Substitutions in a minibinder against MESH1

The target was MESH1, a guanosine-3',5'-bis(diphosphate) 3'-pyrophosphohydrolase. The site spanned helices and loops, combining a basic patch, an acidic stretch and a hydrophobic cluster around a tryptophan. A 67-residue minibinder met it with two helices.

Target sequence: MFIITSIFLSTGVARILTAEGGISDPIVLQAALLHDTVEDTETSFEELEKEFGKAVCDIVAEVTDDKSLPKMERKRLQIEHAPHKSREAKLVKLADKLYNLRDLEKCTPQGWTETRVQEYFQWASQVVKGLRNTNENLEKELDKLFNKRNIIVES

Starting binder sequence: SKELILADFEDEVYDFQLRHHRKSRLLSAAIEAGSFDLTIAAASSIDILVRKFGETVEEYKEMLAQQ

In silico complex, binder last:
């Protein structure tokens, strides 16, 4: 039940990779479908590796925060570590950010202000800076969102 | 310090609000589509999210008590 629940909730990210990113690599697509499984369910990395193999599990691990660290530190580390992630992990992260930012444009989360939304976009732009030169189409779509919010992006 | 712990907890609340927002929109979409399986999946994910957030709240209570 737990893994299937995560897959259902991540189909939007996988669809971005296929339809907009032109990605057909089954390892990347499986990792995208499973990218929130450890965070969203009781599934361990050990169980994930057993079910889907080491290649998929390693990518999921790359895109999963270390919950032993303070939240503010986890956010800082996403920026710092982004340029050092594998190409596969960078693809999943680009698609996930694009999905999240598009969702924020459609509807503001309850409890968030416009200032908080803008801060999230600014943080996301700094993470994306480290993911550049990975997939032109996804990066252009993200830049449309950043430009719309007057966030300066580097070429 | 208590100030840093409370500031970090505030970020955890923002993260919870974002994750809850995403799951609620998926739940609404599943209901509109008439999909029982997707509705149950989205509702189950919200249940897990809330339970894990409760665990996070308890962790922050313990950290504050030790300051």
């Amino acid at each position: 039940m737990f893994i299937i629940t995560s897959i259902f909730l991540s189909t939007g990210v996988a669809r971005i990779l296929t339809a907009e990113g032109g990605i057909s690599d089954p390892i990347v697509l499986q990792a995208a479908l499973l990218h929130d499984t450890v965070e969203d369910t009781e599934t361990s990395f050990e169980e994930l590796e057993k079910e889907f193999g080491k290649a998929v599990c390693d990518i999921v691990a790359e895109v999963t925060d270390d919950k032993s660290l303070p939240k503010m530190e986890r956010k800082r580390l996403q920026i710092e570590h982004a340029p050092h992630k594998s190409r596969e992990a960078k693809l999943v992260k680009l698609a996930d950010k694009l999905y999240n930012l598009r969702d924020l444009e459609k509807c503001t989360p309850q409890g968030w202000t416009e200032t908080r939304v803008q801060e999230y976009f600014q943080w996301a732009s700094q993470v994306v800076k480290g993911l550049r030169n990975t997939n032109e189409n996804l990066e252009k779509e993200l830049d449309k969102l950043f430009n719309k919010r007057n966030i300066i992006v580097e070429s | 310090s208590k100030e840093l712990i409370l500031a970090d907890f505030e970020d955890e609340v923002y993260d919870f609000q974002l994750r809850h927002h995403r799951k609620s929109r998926l739940l609404s979409a599943a209901i509109e589509a008439g999909s029982f399986d997707l509705t149950i999946a989205a509702a189950s994910s919200i249940d897990i999210l809330v339970r894990k957030f409760g665990e996070t709240v308890e962790e922050y209570k313990e950290m504050l008590a030790q300051q």

All structures and effects came from comparing computed predictions, and none was measured. Each mutant was made from the best design so far, called the parent, and judged against it.

In the D11E mutant, the predicted interaction with the target was strengthened. Asp11, on the binder's first helix, had rested against target Lys71 and Met72. Glutamate kept those contacts and added salt bridges to target Lys75 and Arg116, probably because its extra methylene brought the charge within reach. Binder Ala7 also met target Met72, although binder Arg19 lost its salt bridge to target Asp40. This mutant became the parent.

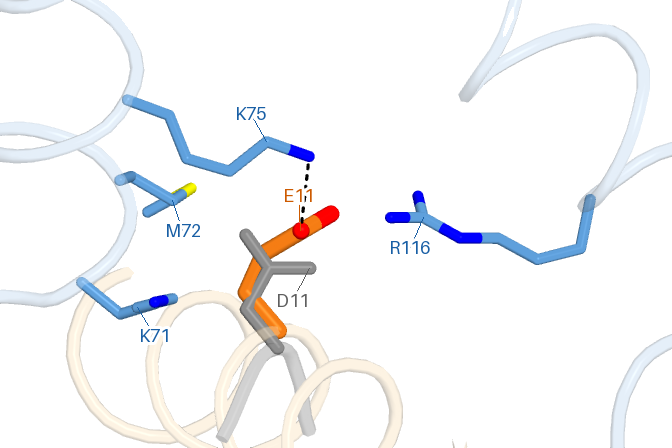
D11E beside target Lys71, Met72, Lys75 and Arg116, with the old side chain gray, the new one orange and target residues blue. These views use one predicted model apiece and draw its polar contacts as dashes; the discussion ignores those that don't recur across predictions.

For E12R with A42Y, the predicted outcome was a large loss of affinity. Binder Glu12 had formed a salt bridge with target Arg74, whereas arginine set like charges together. On the second helix, Ala42 had grazed target Leu9, and tyrosine only brushed target Ser10 and Thr11. The binder shifted, losing its packing against target Thr5, Phe8 and Leu9. Repulsion was a plausible cause, but the substitutions were not separated.

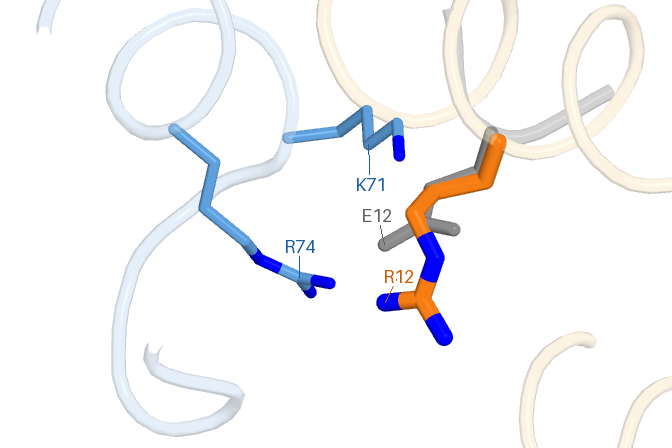
E12R beside target Lys71 and Arg74.

The Q17L mutant was predicted to bind far less strongly than the parent. Binder Gln17 had lain against the target loop at Gly111 and Trp112, but leucine found no lasting contact. The pose moved, and binder His21 lost its hydrogen bond to the backbone of target Cys107. The contacts did not reveal why leucine displaced the binder.

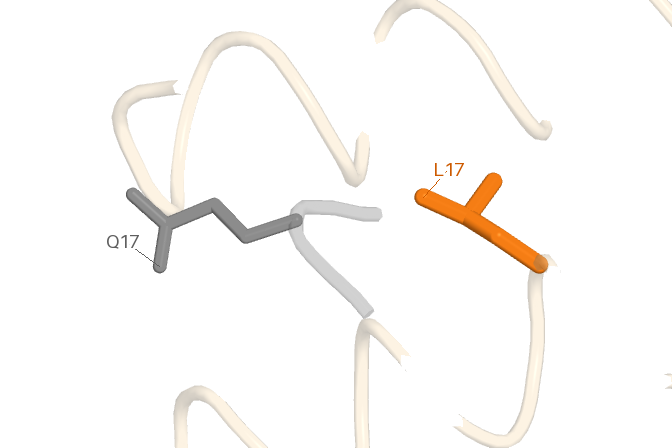
Q17L, with the old binder laid onto the new pose and no target residue close enough to draw.

The computed verdict on L18F was essentially unchanged binding. Binder Leu18 sat among target Leu104, Trp112 and Tyr120. Phenylalanine kept these neighbors and also reached target Asn100 and Pro109, while binder Arg25 stopped packing against target Asp103. The hydrophobic cluster apparently accepted a ring without rewarding it, and leucine was retained.

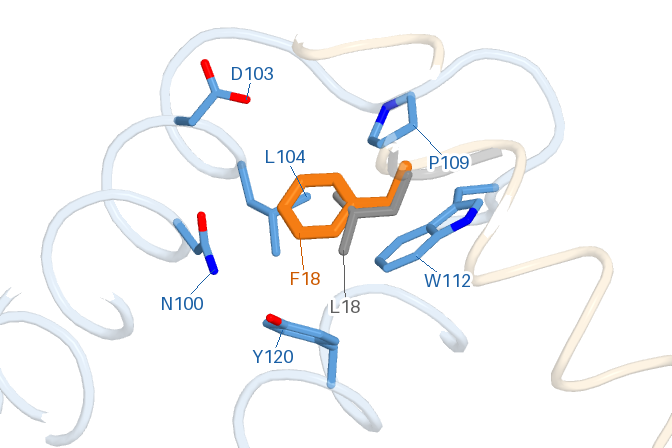
L18F among target Asn100, Leu104, Pro109, Trp112 and Tyr120.

With L26P, the modelled interaction was greatly weakened. Binder Leu26 had made a hydrophobic contact with target Leu9, and the mutant could not be placed reliably on the target. Proline lacks the backbone hydrogen used in helical hydrogen bonding, so it may have distorted the first helix.

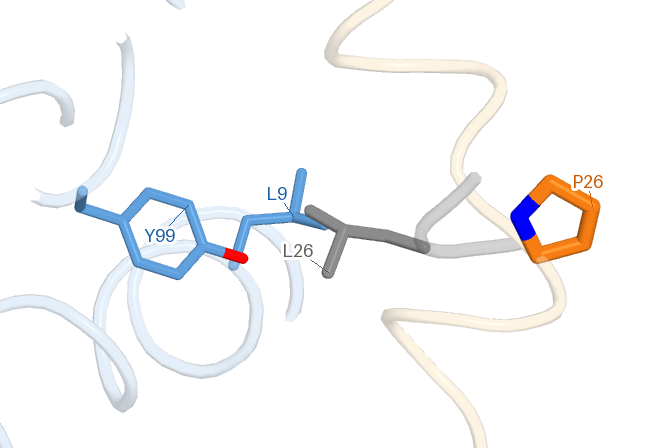
L26P with target Leu9 and Tyr99.

For A41G, the prediction was no appreciable change in affinity. Ala41, on the binder's second helix, had touched target Thr5, whereas glycine only skimmed that residue and target Leu9. Binder Ala7 also lost contact with target Met72. The methyl group at position 41 seemed to contribute little, and the parent was kept.

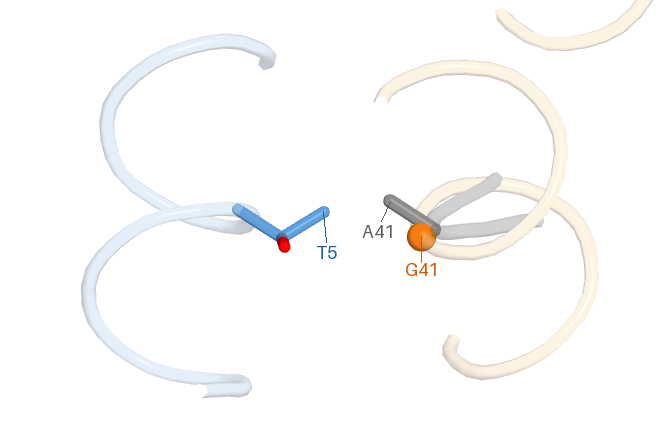
A41G beside target Thr5.

The mutant carrying Y14Q and H21Y was expected to bind much less strongly than the parent. At binder position 14, glutamine kept the backbone hydrogen bond to target Trp112 and added a hydrogen bond to target Arg116, but gave up tyrosine's packing against the tryptophan. At position 21, tyrosine still lay against target Cys107 and Pro109, yet lacked histidine's hydrogen bonds to target Asp103 and the Cys107 backbone. Either loss, or both, could have been responsible.

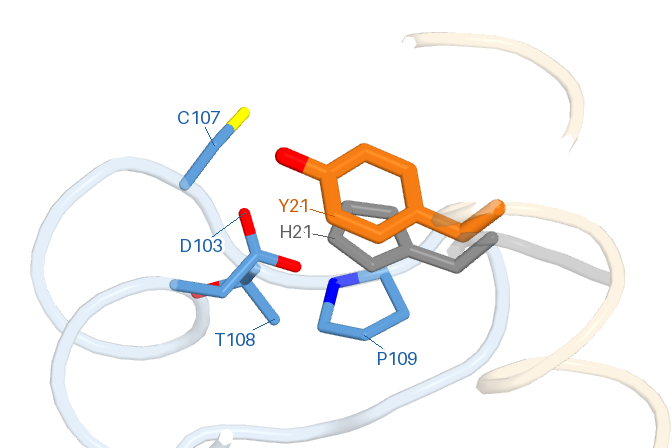
H21Y beside target Asp103, Cys107, Thr108 and Pro109.

The verdict on L4V was much the same predicted binding. Near the start of the binder's first helix, leucine and valine alike made only glancing contact with target Met72, so shortening the side chain probably removed little of use. The substitution was not carried forward.

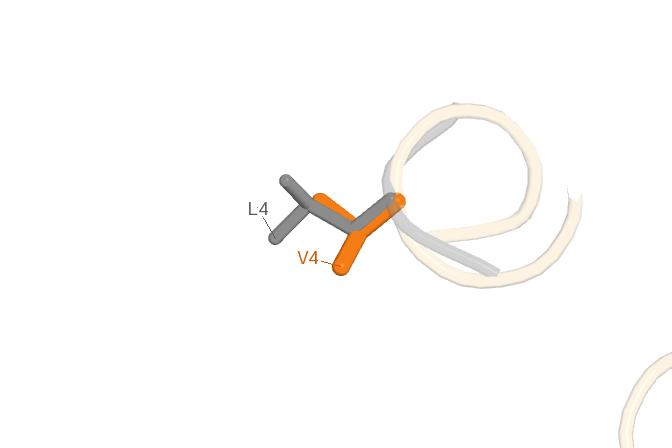
L4V, with no target residue close enough to draw.

In the mutant combining Q17W and K23F, the predicted interaction was weakened. Binder Trp17 lay against target Gln110 and Gly111, losing glutamine's contact with target Trp112. Binder Phe23 touched target Leu9 and Asp40 but could not replace lysine's salt bridge to that aspartate. Binder Arg19 regained its own bridge to target Asp40, apparently without making up the difference. Neither substitution could be blamed alone.

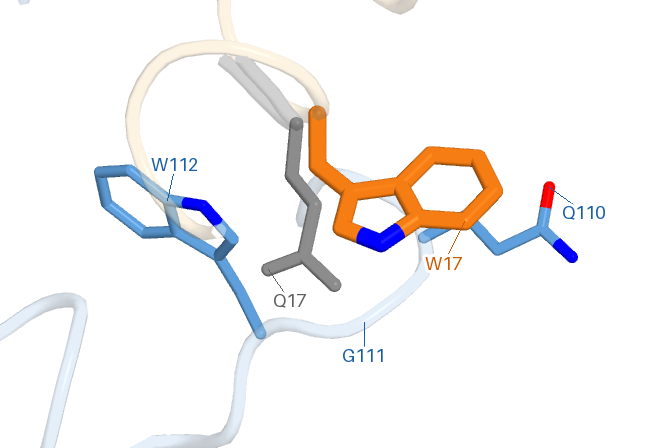
Q17W beside target Gln110, Gly111 and Trp112.

For A7G with R25L, the computed outcome was a steep loss of affinity. In the parent, Ala7 touched target Met72 and Arg25 formed a salt bridge with target Asp103. The mutant had no dependable pose. Glycine can loosen a helix and leucine cannot pair with a carboxylate, so both may have contributed.

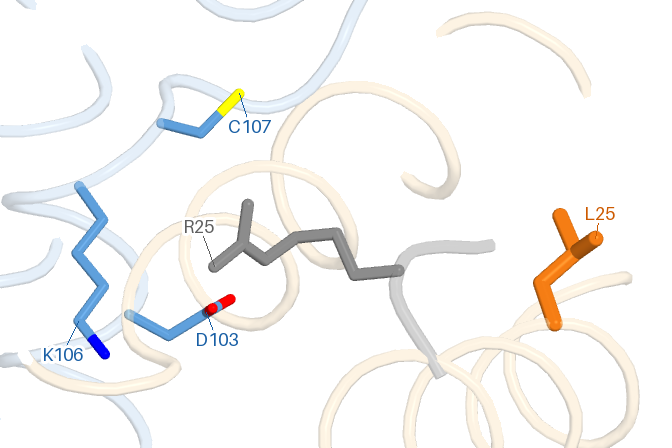
R25L with target Asp103, Lys106 and Cys107, the mutant laid onto the parent's pose.

The A41L mutant was predicted to bind about as strongly as the parent and was not adopted. Leucine rested on target Thr5 just as alanine had, and binder Arg19 recovered its salt bridge to target Asp40. Together with the glycine result, this suggested that position 41 tolerated a moderate range of sizes.

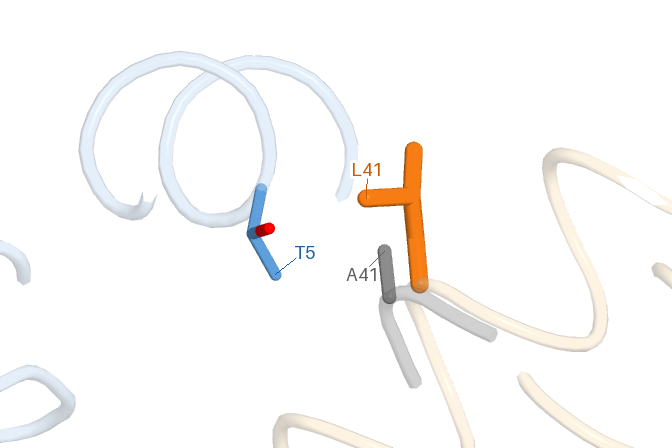
A41L beside target Thr5.

The modelled verdict on E12K was sharply reduced binding. Lysine replaced the binder glutamate that paired with target Arg74 and lay against target Lys71, and no trustworthy pose emerged. Here the charge reversal came alone, supporting the inference that this basic patch disfavored a positive side chain at position 12.

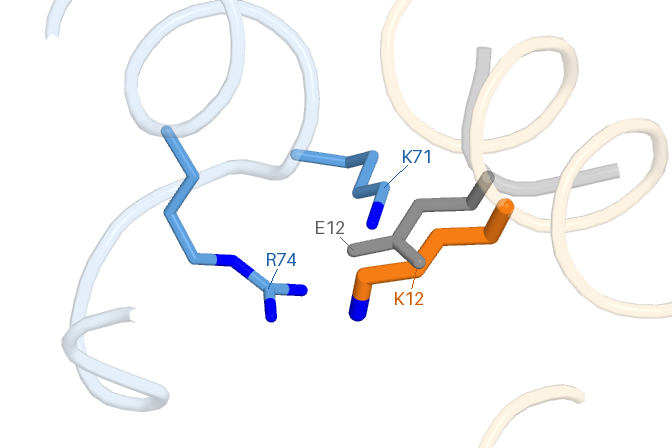
E12K with target Lys71 and Arg74.

With L18I, the predicted interaction was severely weakened. Isoleucine lost leucine's packing against target Leu104, Trp112 and Tyr120 and merely grazed target Asn100 and Asp103. The binder shifted, and its Ala7 and Glu11 left target Met72. Unlike leucine and phenylalanine, isoleucine branches next to the backbone, so shape probably mattered here as well as hydrophobicity.

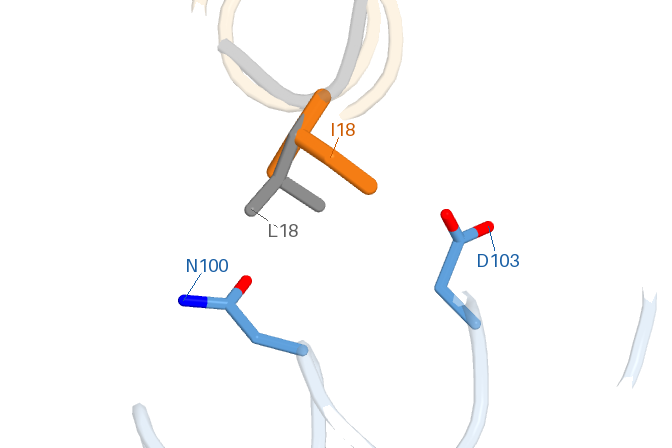
L18I near target Asn100 and Asp103, with the old binder laid onto the new pose.

For R25K with S45Q, the predicted outcome was a gain of affinity. Binder Lys25 kept the salt bridge to target Asp103, with less packing but without arginine's close approach to the positive target Lys106. On the second helix, Gln45 settled against target Asp40, which serine had scarcely reached. Binder Lys23 also packed against that aspartate, and binder Leu38 and Ala42 against target Leu9. Less repulsion, a closer fit or both could explain the gain. This double mutant became the parent.

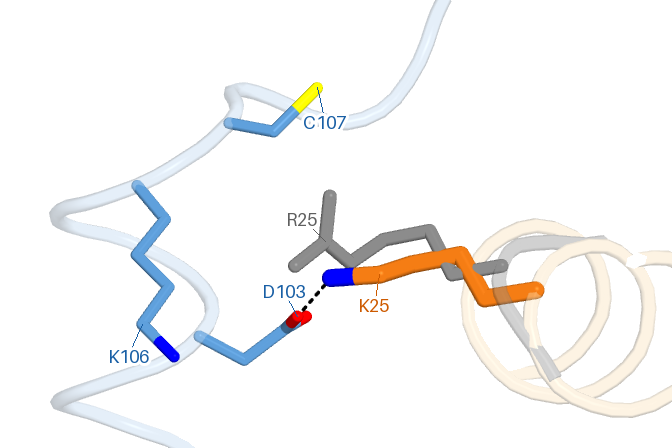
R25K beside target Asp103, Lys106 and Cys107.

The mutant with Q17L and L38K was expected to bind about as strongly as the new parent. Binder Lys38 only brushed target Phe8 and Leu9, giving up leucine's packing on the latter. This time binder Leu17 held glutamine's contacts with target Gly111 and Trp112. Its earlier cost therefore seemed to depend on the surrounding sequence, which now differed at positions 25, 38 and 45. Neither substitution was kept.

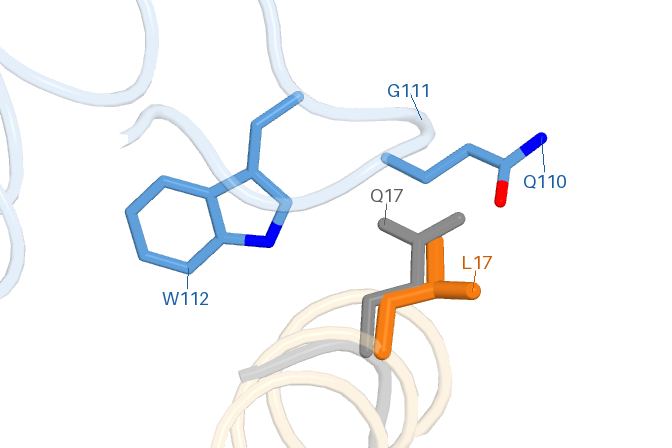
Q17L beside target Gln110, Gly111 and Trp112.

The computed verdict on L38W with A41F was greatly reduced binding. Binder Leu38 had touched target Leu9, and binder Ala41 target Met1 and Thr5. With both enlarged, the binder's placement became uncertain. Two bulky rings may have crowded the target's amino-terminal segment, although their separate effects were unknown.

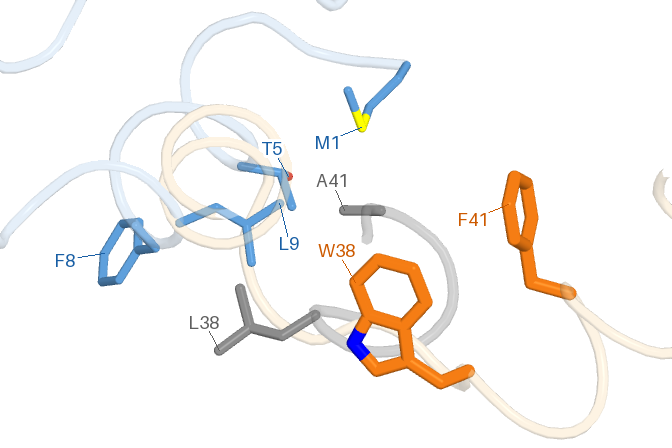
L38W and A41F with target Met1, Thr5, Phe8 and Leu9, the mutant laid onto the parent's pose.

In the F36M mutant, the predicted interaction was preserved. Neither side chain at this second-helix position made sustained contact with the target. Binder Ser44 gained a contact with target Phe2, and binder Gln45 a hydrogen bond to target Ser6, but these brought no clear benefit and the parent stood.

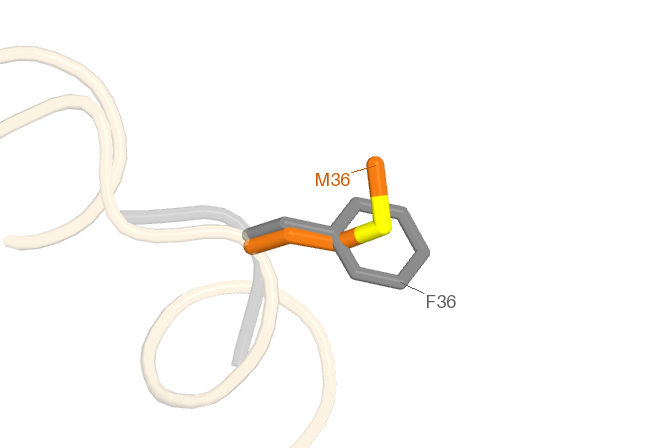
F36M, with no target residue close enough to draw.

The best design thus carried D11E, R25K and S45Q. It was predicted to bind far better than the starting design, and its interface was modelled with confidence.

Final binder sequence: SKELILADFEEEVYDFQLRHHRKSKLLSAAIEAGSFDLTIAAASQIDILVRKFGETVEEYKEMLAQQ

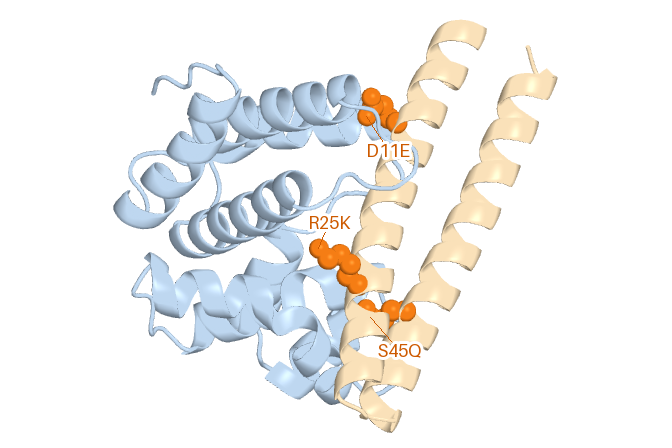
The final complex, with the target pale blue, the binder pale orange and the side chains from D11E, R25K and S45Q as orange spheres.

Overall, the predictions favored a binder whose first helix carried most of the interface. They favored acidic residues at binder positions 8, 11, 12 and 15, facing the basic patch around target Lys71, with glutamate's reach at 11. The hydrophobic cluster around target Trp112 suited leucine or phenylalanine at binder position 18, flanked by Tyr14, Gln17 and a hydrogen-bonding His21. Farther along, binder Arg19, Lys23 and Lys25 paired with target Glu39, Asp40 and Asp103, respectively, while binder Leu26 covered target Leu9. On the second helix, Gln45, favored together with Lys25, met the acidic stretch, as did the untested Ile48, Arg51 and Lys52.

The predictions disfavored a positive charge at binder position 12, isoleucine at 18 and proline at 26, and tolerated leucine at 17 in only one background. Paired substitutions also argued, less directly, against removing the positive charges at 23 and 25, replacing Tyr14 and His21 together, or placing large rings at both 38 and 41.